# Interface chemistry of a minibinder against a Kribbella peptidoglycan binding-like protein

A site built largely from loops asks a binder to cover nonpolar side chains while satisfying the polar groups between them. This site, on a peptidoglycan binding-like domain-containing protein from Kribbella, mixed aromatic rings and prolines with amides, hydroxyls and charges.

Target sequence: MFVRAGLAIAALTAPLGLLATAPAGAAEALSQCDGSRTVAVGGGWEVTTPGLWESTSVTCNLVYGDFPHRNPAEPFGDPAGAIKGLQQTLNYCYGAKIIVNGYYGATTRDAVTAVQRRTGLPADGIYGPQTRSAMNWRLHDPAKGIDSTNCYSPV

Starting 80-residue minibinder: MSVEEIIDEMFRKVRERLAEKGLASEAVEAKLRIAYEVMSAAIRGGKVGELYDMLYRLGFPPEVLSVLYEELEELQKKLQ

Structure prediction before any mutation:
């Protein structure tokens, strides 16, 4: 894993669980992102993206209507925080100018769709592992408490 | 439009959409009246960022909550 600007393809690194194609009902096929995955990328910098709570996995999705928990009977993790992280990135790295509210509504779906179109992905408005890899993300230096000016591929 | 008018318009649209979907009931209407009061107080108190969580905690059926969330996103645009 490494950070690269402008390279969207990491198909050879897909986990085994990513071999299944997700249909239009991808919410039933993948768990809701309810946490984050943070990876050190060198020089004191790290990248944080949506992920699964209490896991290193990023094999999860966010879809229209998500907040807080897609299944109200499973009140674990922080899905609002995962969505806010995505919304903040859409604003800073892509200029989406959406409300950072932790709700995956029409404004967030449309912003994700626009990113997917730019990167040649199916523009279905569903945030998932392919969209994560195709997006650029702001880095954070926890020792200095600062964020990077530029945005980079997640590792 | 005043904040009160914006909130009134949101709940009028919510009730209209729920009726169209066959989701109106006495139980839902009782929760909507509580939601109106809670949201009005939160907006006056500058706590707009808490509105989604407040509505979630009232325990609406999922289909009703979806309508509320869609209209809340429109309301937030008007408050910007």
């Amino acid at each position: 894993m490494f950070v690269r600007a402008g390279l969207a393809i990491a198909a050879l690194t897909a986990p085994l669980g990513l071999l299944a194609t997700a249909p239009a009902g991808a919410a039933e096929a993948l768990s809701q992102c309810d946490g984050s995955r943070t990876v050190a990328v060198g020089g004191g910098w790290e990248v944080t993206t949506p992920g699964l709570w209490e896991s290193t996995s990023v094999t999860c999705n966010l879809v229209y209507g998500d907040f807080p928990h897609r299944n109200p009977a499973e009140p674990f993790g922080d899905p609002a925080g995962a969505i806010k992280g995505l919304q903040q990135t859409l604003n800073y790295c892509y200029g989406a100018k959406i409300i950072v509210n932790g709700y995956y509504g029409a404004t967030t779906r449309d912003a994700v769709t626009a990113v997917q179109r730019r990167t040649g992905l199916p523009a279905d408005g569903i945030y998932g592992p392919q969209t994560r890899s195709a997006m650029n993300w702001r880095l954070h230096d926890p020792a200095k408490g600062i964020d990077s000016t530029n945005c980079y591929s997640p590792v | 439009m005043s904040v009160e008018e914006i909130i009134d318009e949101m709940f009028r649209k919510v009730r209209e959409r729920l009726a169209e979907k066959g989701l109106a009931s006495e139980a839902v209407e009782a929760k909507l009246r509580i939601a109106y009061e809670v949201m009005s107080a939160a907006i006056r108190g500058g706590k707009v960022g808490e509105l989604y969580d407040m509505l979630y905690r009232l325990g609406f059926p999922p289909e009703v909550l979806s309508v509320l969330y869609e209209e809340l996103e429109e309301l937030q645009k008007k408050l910007q």

All structures and mutation effects came from computational prediction, and none was measured. In each round, a script mutated the running best and the variant was compared with it. Residues belong to the binder unless marked as the target's.

## Round 1: Y to W at position 56, E to N at 70, E to H at 73, Q to S at 76

Together, these mutations were expected to reduce affinity, and the starting design was retained. Originally, Y56 lay against target P68, while E70, E73 and Q76 hydrogen-bonded to target Y64, A106/T107 and N101, respectively. The variant could not be placed reliably, and no single mutation could be blamed.

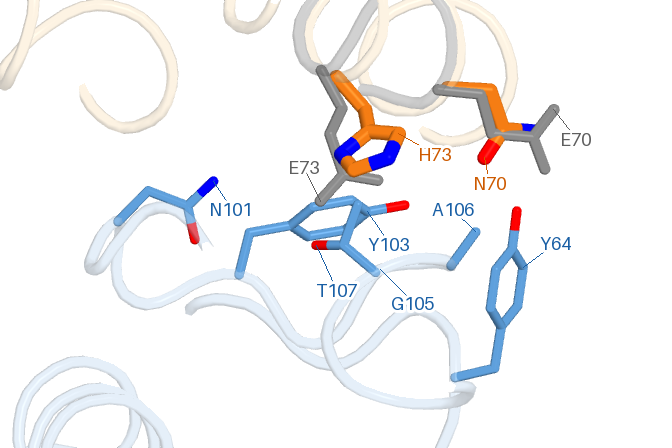
E to H at 73 and E to N at 70, overlaid on the earlier pose near target Y64 and T107 (old side chains gray, new orange, target residues blue). Here and below, any dashes link polar atoms that lie close in one sampled model; the description keeps to bonds found in a majority of the models.

## Round 2: Y to R at position 69

Arginine was expected to reduce affinity and was dropped. Y69, in helix 4, had rested against target F67 and Y103, whereas the variant's binding mode was uncertain. A flexible, charged chain probably suited this aromatic patch less well than a ring.

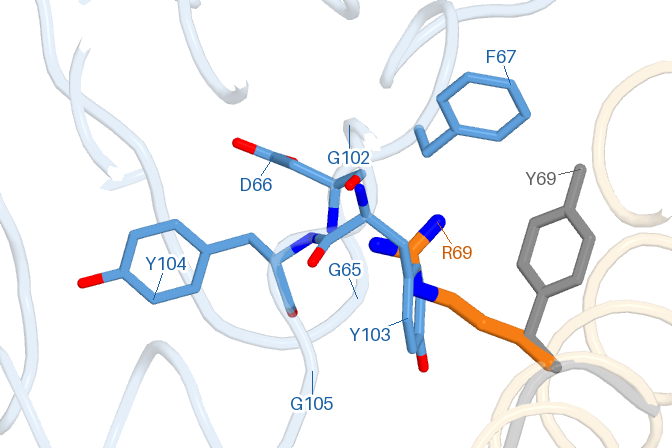
Y to R at 69, overlaid on the earlier pose near target F67 and Y103.

## Round 3: E to A at position 70

A reduction in affinity was expected, so E70 stayed. Alanine could not supply its hydrogen bond to target Y64, and no dependable complex emerged, suggesting that this bond helped position helix 4.

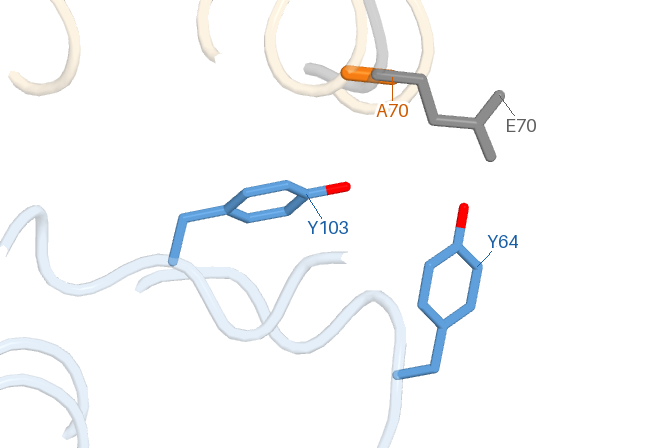
E to A at 70, with target Y64 and Y103.

## Round 4: Q to E at position 76

This mutation was expected to enhance affinity greatly, and the variant became the running best. Like glutamine, glutamate at this helix 4 position touched target I99 and hydrogen-bonded to target N101. Nearby, E73 gained a bond to the backbone of target T107. A carboxylate may accept a stronger hydrogen bond than an amide, although such similar contacts only partly explained so large a gain.

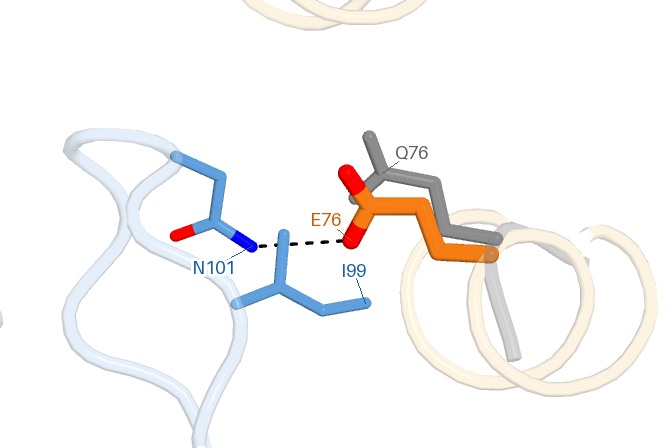
Q to E at 76, with target I99 and N101.

## Round 5: Y to F at position 56, E to R at 70, E to Q at 73, E to I at 76

The combination was expected to reduce affinity sharply and was discarded. It removed three glutamates that had hydrogen-bonded to target Y64, A106, T107 and N101, and the binder's placement became uncertain. Losing these acceptors was a plausible cause, though inseparable from the mutation at 56.

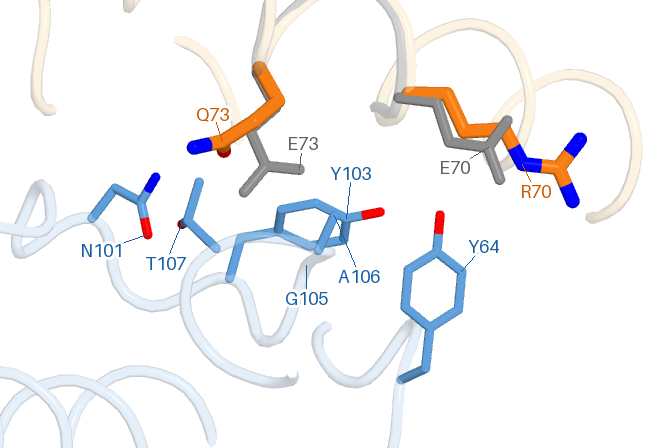
E to Q at 73 and E to R at 70, overlaid on the earlier pose near target Y64, A106 and T107.

## Round 6: G to A at position 49, P to Y at 62, L to V at 65, K to V at 77

Enhanced affinity was expected, and all four mutations were carried forward. Where proline had made no consistent contact, Y62 met target P68 and P72 and hydrogen-bonded to the backbone of target H69. A49 reached target N101 and Y56 gained target F67, while V65 and V77 only grazed the surface. Aromatic rings stack well on prolines, making Y62 a likely contributor, but its effect was not isolated.

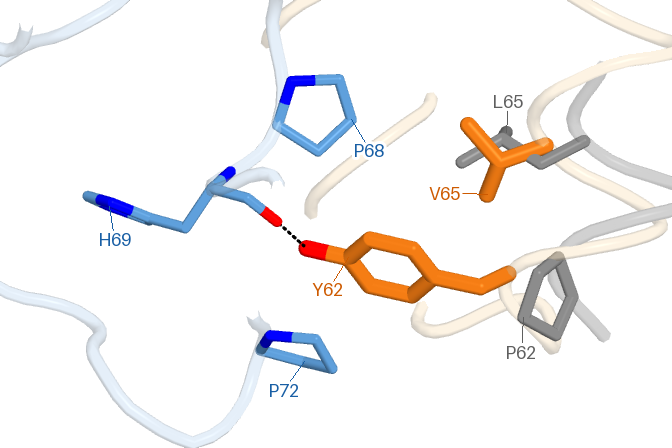
P to Y at 62 and L to V at 65, with target P68, H69 and P72.

## Round 7: Y to R at position 52, D to L at 53, Y to S at 56, E to P at 70

These mutations were expected to reduce affinity greatly, leaving the running best unchanged. Y52 and Y56 of helix 3 had together covered target F67, P68, N101 and Y103. The variant, which had no reliable orientation, lacked both rings and the carboxylate that met target Y64. Proline may also have distorted helix 4.

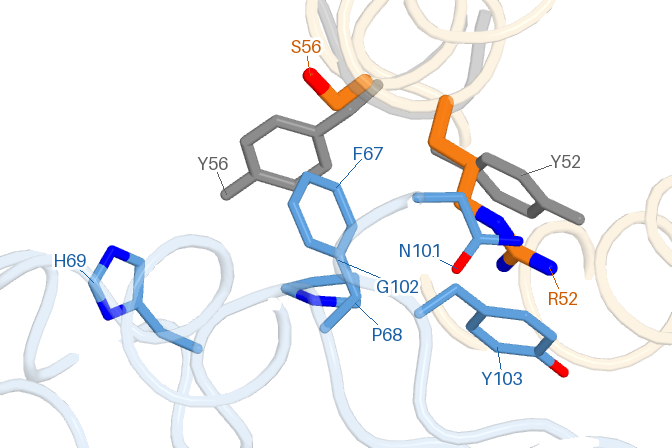
Y to S at 56 and Y to R at 52, overlaid on the earlier pose near target F67, P68 and Y103.

## Round 8: E to F at position 76

Phenylalanine was expected to reduce affinity substantially and was rejected. It still touched target I99 but could not hydrogen-bond to target N101. A49, E73 and Q80 also lost packing contacts. Together with round 4, this suggested that the position needed a hydrogen-bond acceptor more than nonpolar bulk.

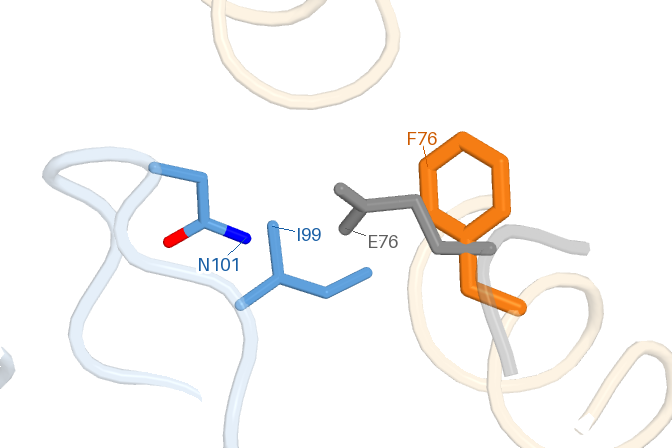
E to F at 76, with target I99 and N101.

## Round 9: Y to L at position 62, Y to T at 69, E to F at 73, V to L at 77

A large reduction in affinity was expected, and none of these mutations was kept. E73 had hydrogen-bonded to the backbone of target A106 and T107 and to the latter's hydroxyl, which phenylalanine cannot do. Two interface tyrosines were also lost, and without a credible complex the cause remained unresolved.

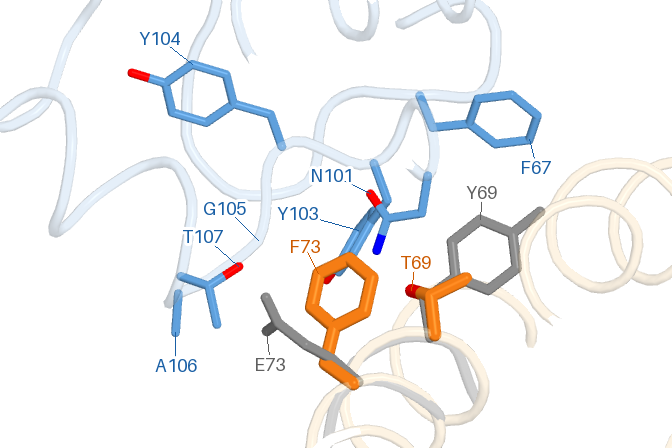
E to F at 73 and Y to T at 69, overlaid on the earlier pose near target F67, Y103 and T107.

## Round 10: Y to S at position 69

Serine was expected to reduce affinity, so tyrosine remained. Y69 had spanned target F67, P68 and Y103, of which serine reached only the last, and A49 lost contact with target N101. As in round 2, a broad ring appeared to fit this patch better.

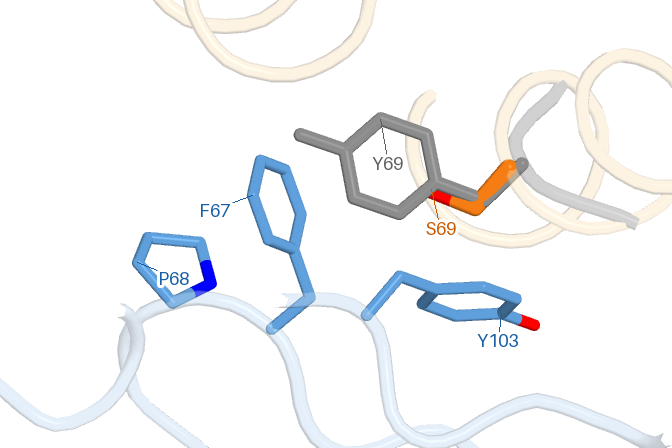
Y to S at 69, with target F67, P68 and Y103.

## Round 11: A to I at position 49, Y to W at 52, Y to F at 56, Y to F at 62

This set was expected to reduce affinity steeply and was set aside. W52 and F56 both lost target F67, and I49 gave up target N101, merely brushing target I99 and V100. F62 kept both target prolines but lacked the hydrogen bond to target H69. Aromatic character alone seemed insufficient, although I49 may have shared the cost.

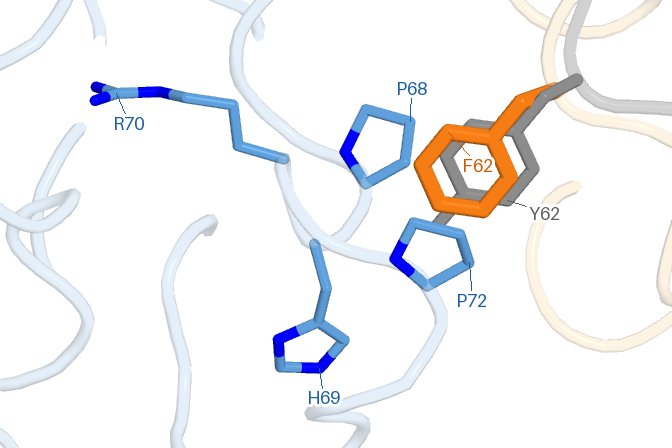
Y to F at 62, with target P68, H69 and P72.

## Round 12: I to Q at position 6, I to K at 34, D to E at 53, V to L at 65

Affinity was expected to be enhanced, making this variant the running best. The restored L65 rested on target P68, which the shorter valine had scarcely reached. E53, like aspartate, only skimmed target F67, and Q6 and K34 made no persistent target contact. Fuller coverage of the proline was a plausible explanation, though not tested alone.

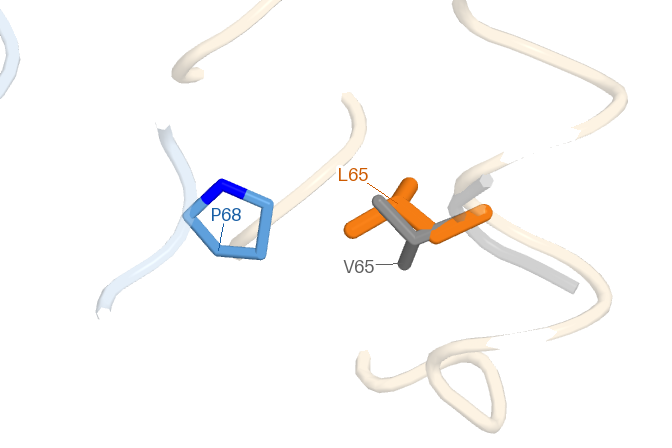
V to L at 65, with target P68.

## Round 13: L to K at position 65

Lysine was expected to reduce affinity greatly, and leucine was retained. Contact with target P68 gave way to a hydrogen bond with the backbone of target F67, a residue that Y56 no longer touched. The new bond apparently did not repay the lost nonpolar contacts.

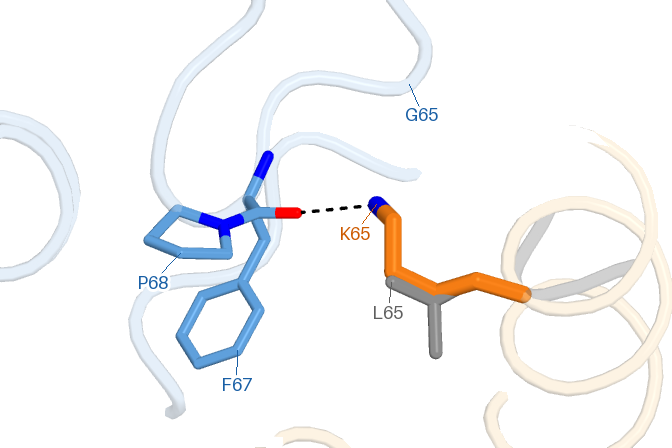
L to K at 65, with target F67 and P68.

## Round 14: Y to Q at position 52, Y to E at 62, Y to F at 69, E to A at 73

Sharply reduced affinity was expected, and the running best stood. The mutations removed the ring covering target F67, N101 and Y103, the ring against target P68 and P72, and the hydrogen-bonding groups at 69 and 73. No trustworthy arrangement was predicted, so phenylalanine at 69 could not be judged separately.

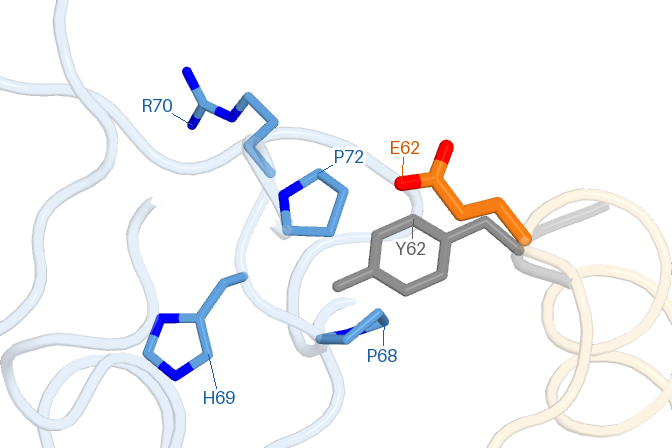
Y to E at 62, overlaid on the earlier pose near target P68, H69 and P72.

## Round 15: M to E at position 54

Glutamate was expected to enhance affinity and was adopted. Neither residue at this helix 3 position contacted the target consistently. However, E53 now touched target A80 and approached the like-charged target D78, while Q80 gained a hydrogen bond to the backbone of target K97. The benefit was presumably indirect, and these mixed changes did not clearly explain it.

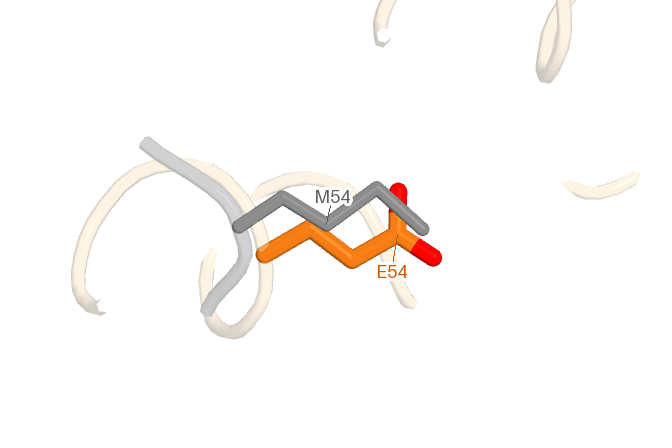
M to E at 54, with no target residue near enough to be drawn.

## Round 16: Y to V at position 62, E to D at 70, E to F at 73, Q to F at 80

These mutations were expected to reduce affinity severely and were not kept. All four original side chains had formed hydrogen bonds, with target H69, Y64, A106/T107 and K97, respectively. Three became nonpolar and one was shortened, which may explain why the variant could not be positioned with confidence.

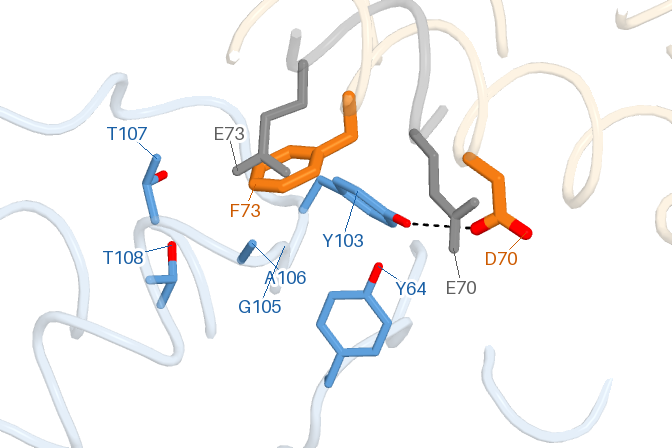
E to F at 73 and E to D at 70, with target Y64, A106 and T107.

## The final design

The best design overall arose in round 15, with a confidently modelled interface and greatly enhanced expected affinity over the start. It carried Q6, K34, A49, E53, E54, Y62, E76 and V77 as new residues, and E53 formed a salt bridge with target K84.

Final sequence: MSVEEQIDEMFRKVRERLAEKGLASEAVEAKLRKAYEVMSAAIRGGKVAELYEELYRLGFPYEVLSVLYEELEELEVKLQ

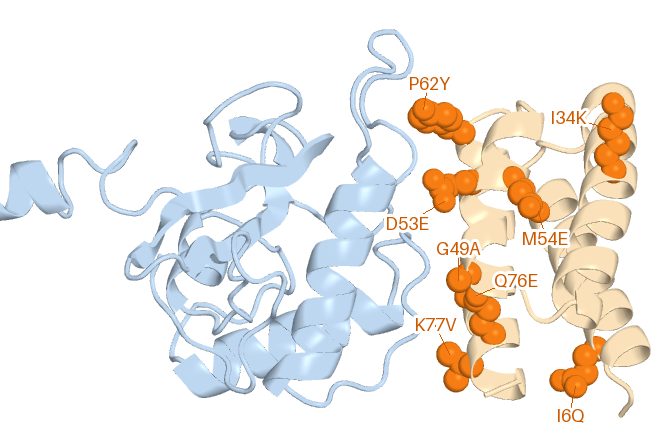
The final complex, with the target pale blue, the binder pale orange and side chains that differ from the start as orange spheres.

## What this target wants from a binder

The predictions favored tyrosines at 52, 56 and 69 over target F67, P68 and Y103, with leucine at 65 covering target P68. They also favored designs with tyrosine at 62, whose ring met two target prolines and whose hydroxyl could reach the backbone of target H69.

Along helix 4, the preferred polar residue was glutamate: at 70 for target Y64, at 73 for target A106 and T107, and at 76 for target N101. E53 and Q80 added contacts with target K84 and K97, and E54 seemed to help indirectly. Single mutations supported the choices at 54, 65, 69, 70 and 76, while the rest depended on contacts and combined mutations.

The predictions disfavored lysine at 65, arginine or serine at 69, alanine at 70 and phenylalanine at 76. Every combination that replaced E73 or an interface tyrosine also lowered expected affinity, even when the tyrosines gave way to other aromatic residues.